The target is ChsH2 C-terminal OB-fold domain-containing protein, possibly just one domain of it: MESPAFTFAAHAARQELAYQVDAAGLPLWPPQVRGAGWRVSDGLGTVYATTTLRRAGEEPLDLSLVDLDDGVRLMSRIVGVAPEDVSIGMRVRLTWDGEVPLFTPEQDG

The starting binder is a nanobody, numbered sequentially along its chain: QVQLVESGGGLVQAGGSLRLSCAASGFTFFLFLAYWYRQAPGKEREWVAAIWLFDGSTEYADSVKGRFTISRDNAKNTVYLQMNSLKPEDTAVYYCYVLARRTYWGQGTQVTVSA

Co-folded model of the target and the binder:
Amino acid sequence: MESPAFTFAAHAARQELAYQVDAAGLPLWPPQVRGAGWRVSDGLGTVYATTTLRRAGEEPLDLSLVDLDDGVRLMSRIVGVAPEDVSIGMRVRLTWDGEVPLFTPEQDG
Amino acid sequence: QVQLVESGGGLVQAGGSLRLSCAASGFTFFLFLAYWYRQAPGKEREWVAAIWLFDGSTEYADSVKGRFTISRDNAKNTVYLQMNSLKPEDTAVYYCYVLARRTYWGQGTQVTVSA
Repeated sequence: MESPAFTFAAHAARQELAYQVDAAGLPLWPPQVRGAGWRVSDGLGTVYATTTLRRAGEEPLDLSLVDLDDGVRLMSRIVGVAPEDVSIGMRVRLTWDGEVPLFTPEQDG
Repeated sequence: QVQLVESGGGLVQAGGSLRLSCAASGFTFFLFLAYWYRQAPGKEREWVAAIWLFDGSTEYADSVKGRFTISRDNAKNTVYLQMNSLKPEDTAVYYCYVLARRTYWGQGTQVTVSA
């Protein structure tokens, strides 16, 4: 039985954001044993919800739910903009810190 | 200098409990996903549990759901696997994997569950 987390990580090693589909072909998140197949996201999405995570001794960071156009809602960070400037409805595109999928405002900046 | 160290394995009777630890050191960057993997002699590797370190969301393989709990202590950069109601079929080497800038893994810790 293949590990969903290992499969996700293997895709991330190639800078591919993979998600699953169920037996009916509908998007499935998070990766789980019962997923019927894998797809690679186009990396485009919209901020559904956002908050600023504040921990003592650390800079504030964004924590956002991103609705991918592919139909998956995942949690990640919006970078390339101050956390307080992240807003619901913002269009974002996939970017990478090595093998970690992050998002940035869709414009080139 | 990046290192993952698993610990907490050992010999336990069926029905017993163990708590595995995966301590991460030398990381200066964001940790995204951690998961436990296990492999019994002569068998394929099997995913056990995962935790998304960003939000704390957890997922479990069906074979351990309800018995195992994955958790984290971000202050210590440590991920845990609490294993309850252990069965002989849980006998395996347990590996911790962490996705950060790349995937890191440790050398594993042996869990042996006697009938």

Every structure and every verdict on binding here comes from computation, not from experiment.

What happens when the binder's CDR2 takes the substitution S57→F? The variant scores above the starting design and becomes the parent for the next round. S57 has no steady contact with the target, whereas F57 lies against target loop residues P30 and Q32. Nearby, binder E59 gains packing and a backbone hydrogen bond with target V33, and binder F30 reaches target L61. The ring probably helps by covering surface that serine is too small to reach.

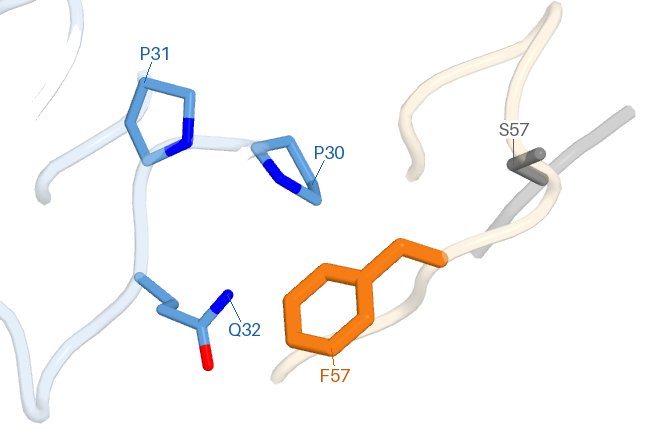
S57→F beside target P30, P31 and Q32, with the old side chain in gray, the new one in orange and the target's residues in blue. Each close-up shows one of several predicted models, with close polar atoms joined by dashes; the text follows the consensus of the predictions, so the two can differ.

How does L99→H, in CDR3, compare with this parent? It is a poorer predicted binder, so L99 stays. Leucine packs against target F8 and E99. Histidine keeps E99, hydrogen-bonds to its backbone and touches target A9, but lets go of F8. The new polar bond apparently cannot repay the loss of nonpolar packing on that helix ring.

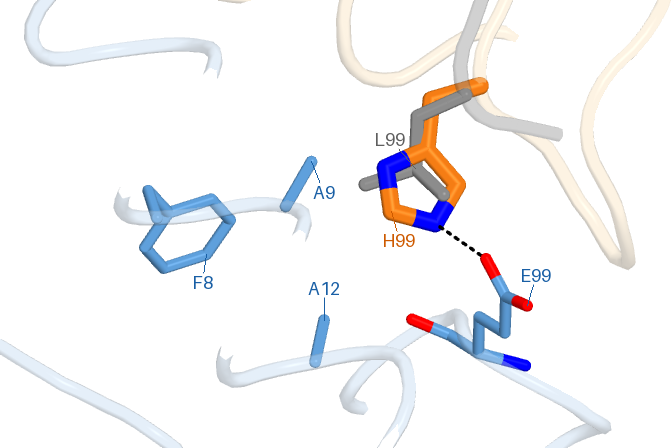
L99→H with target F8, A9, A12 and E99.

What do F32→S in CDR1 and F57→L in CDR2 do together? The pair comes out far behind in the prediction and is dropped. In the parent, F32 sits against the target's nonpolar F8, V100 and P101, while F57 covers target P30 and Q32. The variant cannot be placed reliably on the target, so its contacts are unknown. Removing both rings plausibly costs too much packing, but the blame cannot be divided.

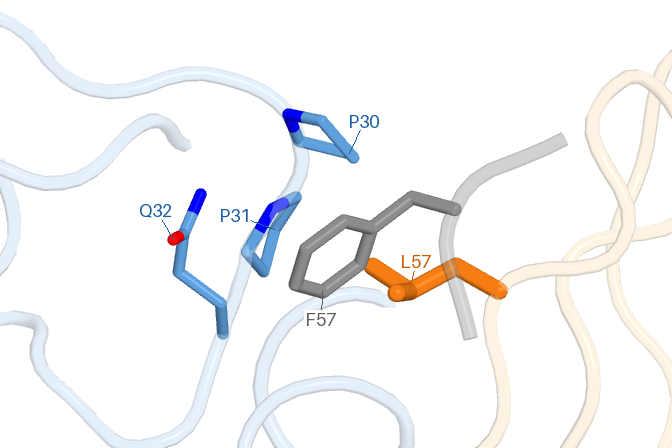
F57→L with target P30, P31 and Q32.

Suppose E59→R in CDR2 is combined with R101→K in CDR3: what follows? The variant scores far below the parent, which is kept. Binder E59 packs on target Q32 and V33 and hydrogen-bonds to the V33 backbone. Binder R101 forms a salt bridge with target D97 and a main-chain hydrogen bond with target E99. No trustworthy binding pose emerges after the change. One substitution reverses a charge and the other keeps the charge but alters its reach and shape; either could be responsible.

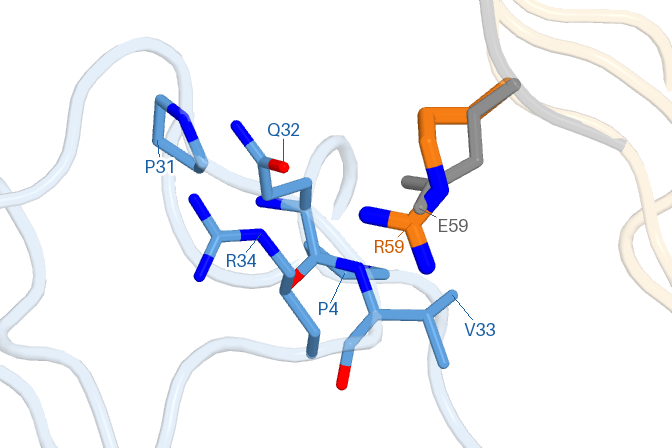
E59→R, with the variant laid onto the parent's pose, near target P4, P31, Q32, V33 and R34.

What is the effect of F54→L in CDR2? The modelled interaction gets much stronger, and this variant becomes the parent. Phenylalanine contacts the target's strand residues L63 and M75; leucine keeps both and adds S76. Binder D55 now packs on target M75, and framework R45 forms a salt bridge with target E2. Binder F30 trades target L61 for V100, and binder L99 leaves target E99. A smaller, branched side chain may fit these strands better and let its neighbours settle.

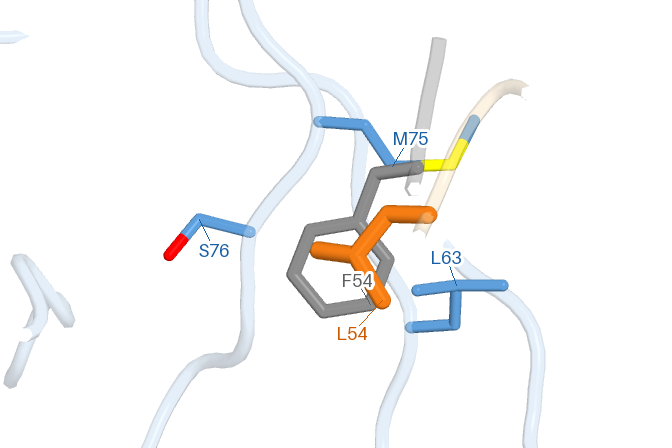
F54→L with target L63, M75 and S76.

How does the binder respond to F32→Q? This CDR1 substitution is predicted to be very harmful and is discarded. Glutamine still touches target V100 and P101 but loses the phenylalanine's contact with target F8. The binder also loses contacts from F30 to target V100, R45 to target E2 and L54 to target S76. A polar amide seems a poor replacement for a ring that links the target's helix and strand.

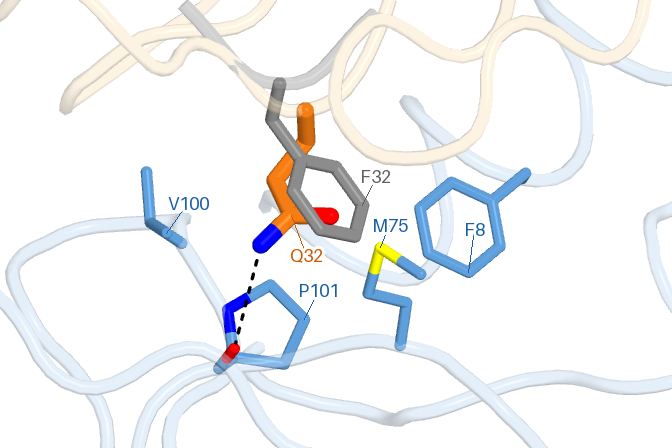
F32→Q with target F8, M75, V100 and P101.

Where do L99→V and R102→G, both in CDR3, leave the design? It is a far poorer predicted binder, with no dependable pose, and the parent stands. Binder L99 rests on target F8, whereas binder R102 only grazes target E99. Valine may be too short to reach F8, and glycine may loosen the loop, but this round cannot separate those explanations.

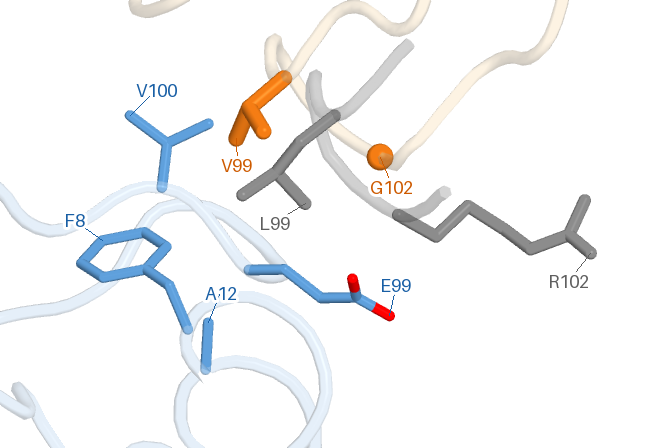
L99→V and R102→G with target F8, A12, E99 and V100.

What about R102→W on its own? It is predicted to be harmless, scoring about level with the parent, and is not carried forward. Where arginine hardly meets target E99, tryptophan packs on target G98 and E99. Binder L99 and T103 also gain contacts around that loop. However, binder F30 loses target R77 and V100, and binder L54 loses target S76. The gains and losses seem to cancel.

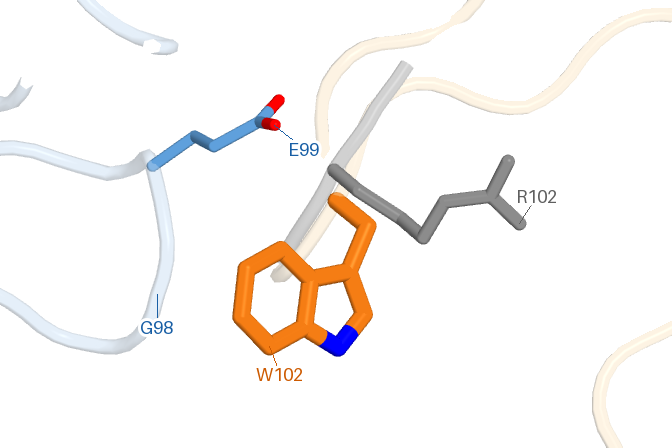
R102→W with target G98 and E99.

How do F32→N in CDR1 and L99→F in CDR3 fare as a pair? They come out far behind in the prediction, and neither is kept. Both original side chains pack on target F8, with F32 also covering target V100 and P101. The variant has no credible placement to inspect. Asparagine removes nonpolar surface and phenylalanine could crowd the helix. Round 6 suggests that a polar residue at binder position 32 might be enough to explain the result.

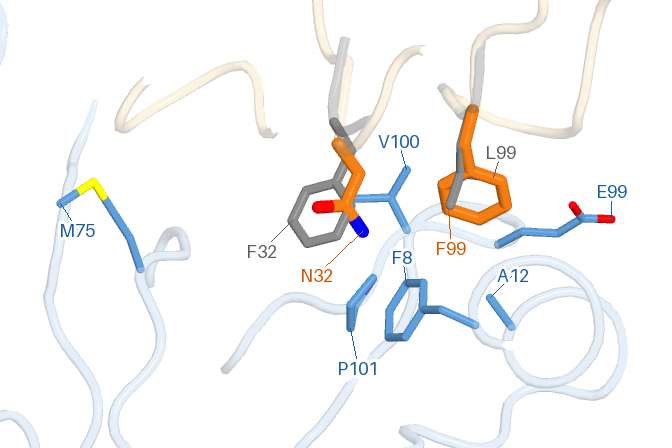
L99→F and F32→N, with the variant laid onto the parent's pose, near target F8, A12, M75, E99, V100 and P101.

What does A100→M do in CDR3? The modelled interaction gets much weaker, so alanine stays. A100 only brushes target D97, E99 and V100, and methionine likewise just brushes D97 and V100. Binder L99 and R102 gain packing on target E99, but R45 loses its salt bridge to target E2, L54 loses target S76 and D55 loses target M75. This hints at a shift of the whole binder, though the local contacts do not explain so large a drop.

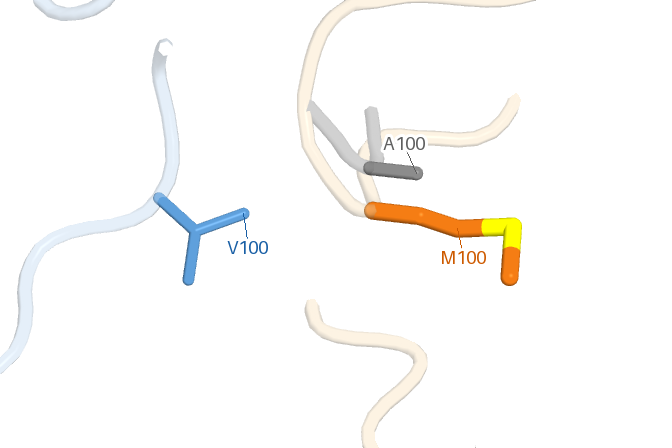
A100→M beside target V100.

How does R101→Y, in the same loop, turn out? It scores far below the parent and is set aside, with no reliable pose predicted. Tyrosine has no positive charge and cannot reproduce the arginine's salt bridge to target D97. The main-chain hydrogen bond to target E99 needs no particular side chain in principle, but it may depend on arginine holding the loop in place. With only one substitution made, the loss can be traced to this position.

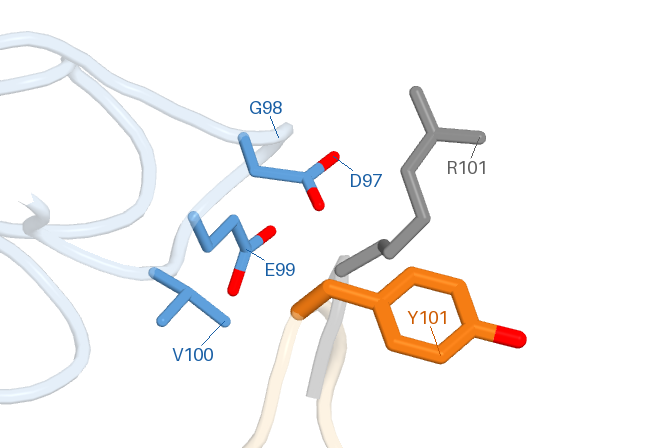
R101→Y with target D97, G98, E99 and V100.

What comes of pairing F30→I in CDR1 with D55→E in CDR2? The variant comes out ahead in the prediction and becomes the parent, carrying both substitutions. I30 keeps the phenylalanine's contacts with target R77 and V100 and adds L102. E55 still packs on target M75, and now hydrogen-bonds to its backbone and to target W29. Glutamate's extra carbon probably brings the carboxylate within reach of these partners. Both positions gain contacts, so neither can take sole credit.

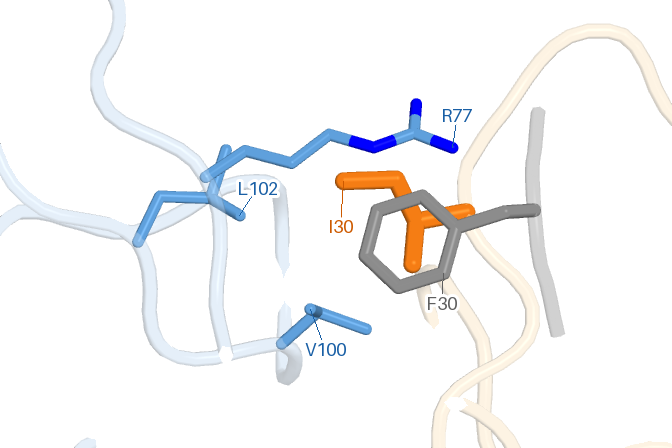
F30→I with target R77, V100 and L102.

What is the result of F32→Y in CDR1 together with R102→M in CDR3? The combination is predicted to be very harmful and is dropped. Tyrosine touches the same target F8, V100 and P101 as phenylalanine, and methionine grazes target E99 as arginine does. Binder L99 gains target E99 while binder L54 loses target S76, which hardly accounts for the outcome. The tyrosine hydroxyl may be unwelcome in a nonpolar site, but an effect of methionine cannot be excluded.

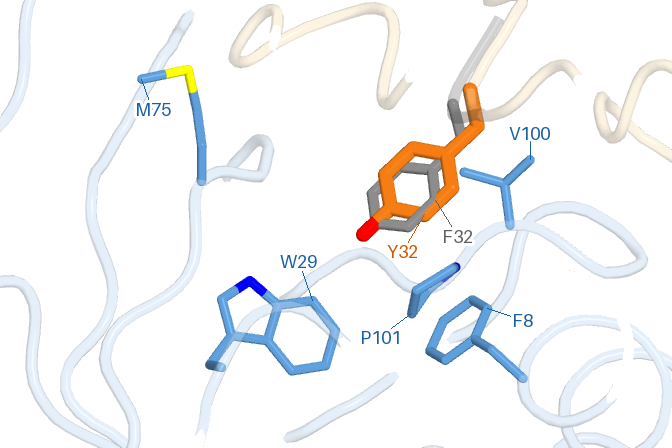
F32→Y with target F8, W29, M75, V100 and P101.

How does L54→F play out in the current parent's CDR2? The variant is a much poorer predicted binder, so leucine remains. The ring contacts target L63 and M75 but not S76, and binder I30 loses target R77, V100 and L102. New contacts from binder Y35 to target F6, and from binder L99 and T103 to target E99, evidently do not compensate. This mirrors round 5 and supports a preference for leucine's shape here.

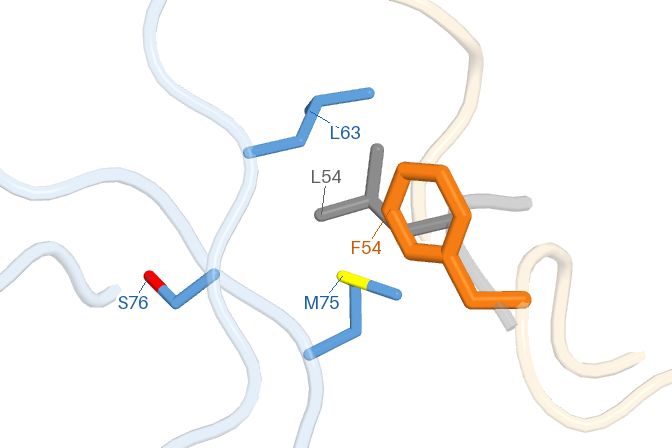
L54→F with target L63, M75 and S76.

What happens with Y35→I in CDR1 and A100→F in CDR3? The modelled interaction stays about the same, and the parent is retained. I35 keeps tyrosine's contact with target A5 and adds F6, while F100 only skims target V100. Binder L33 and Y37 gain packing on target F8, F6 and E2, but binder I30 loses its target contacts. Packing seems to move toward the target's helix without net benefit. The tolerated ring also cautions against blaming round 10 on bulk alone.

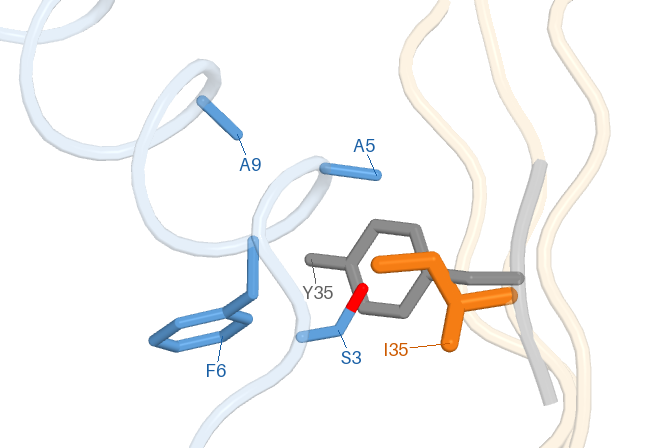
Y35→I with target S3, A5, F6 and A9.

What does E55→T do in CDR2? The modelled interaction gets weaker, and glutamate is kept. Threonine still packs on target M75 but makes neither hydrogen bond, to target W29 or to the M75 backbone. Binder F57 gains target Q32, while binder L54 loses target L63 and S76 and binder I30 loses target L102. Threonine can form hydrogen bonds, so the likely problem is its short reach.

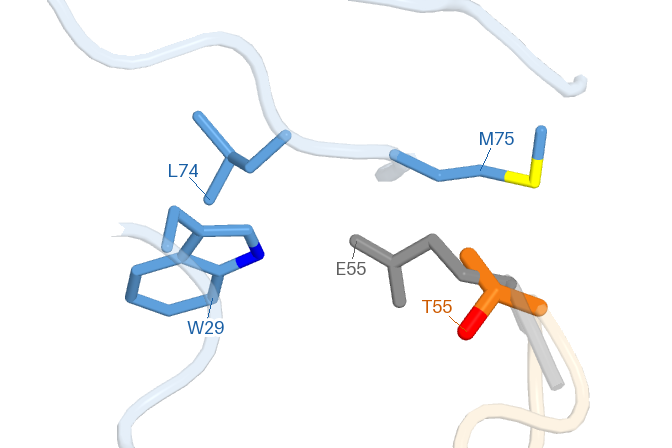
E55→T with target W29, L74 and M75.

How do F29→V in CDR1 and E55→S in CDR2 compare with the parent? The variant scores below it and is not adopted. Binder position 29 only brushes target D97 with either side chain. Serine loses glutamate's hydrogen bonds and scarcely touches target M75. Binder I30 and L54 shed contacts, while binder Y35 and Y37 gain target F6 and binder F57 gains target Q32. The resemblance to round 16 points toward position 55, although F29→V is never tested alone.

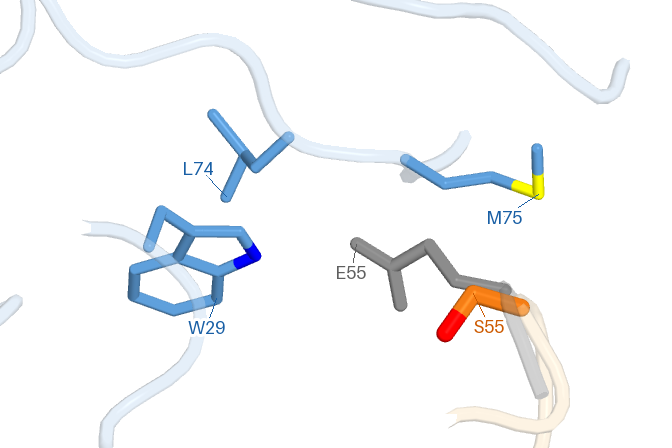
E55→S with target W29, L74 and M75.

The best design overall is the parent from round 12, which carries F30→I, F54→L, D55→E and S57→F. It scores far above the starting nanobody and has a confidently predicted interface: QVQLVESGGGLVQAGGSLRLSCAASGFTFILFLAYWYRQAPGKEREWVAAIWLLEGFTEYADSVKGRFTISRDNAKNTVYLQMNSLKPEDTAVYYCYVLARRTYWGQGTQVTVSA

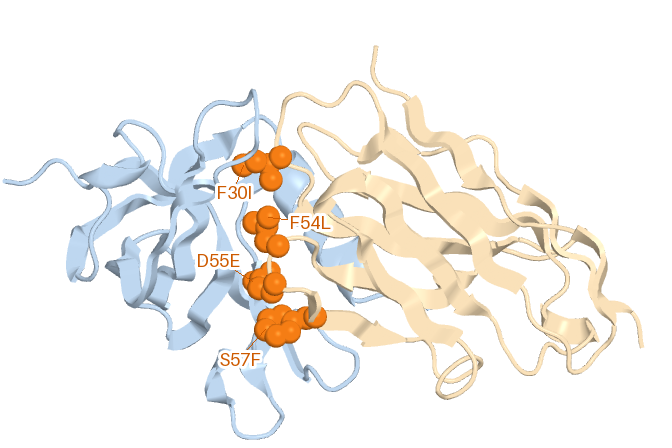
The whole final complex, with the target in pale blue, the binder in pale orange and the side chains that differ from the start as orange spheres.

The predictions favor nonpolar cover around the target's F8, supplied by binder F32, W52 and L99, with F32 also reaching target V100 and P101. In CDR2 they favor leucine at 54 against target L63, M75 and S76, a glutamate at 55 long enough to hydrogen-bond with target W29 and the M75 backbone, and phenylalanine at 57 over target P30. In CDR3 they favor arginine at 101, paired with target D97. Binder I30 suits the patch at target R77, V100 and L102, though its own contribution is not isolated. Framework W47 packs on target S3, P4 and V33, and framework Y37 and R45 engage target E2, but none of these is varied.

The same predictions argue against polar replacements at binder positions 32 and 99, phenylalanine at 54, short side chains at 55, methionine at 100 and losing the arginine at 101. Tryptophan at 102 brings no net predicted gain, a reminder that a new contact may count for little when others are lost across the interface.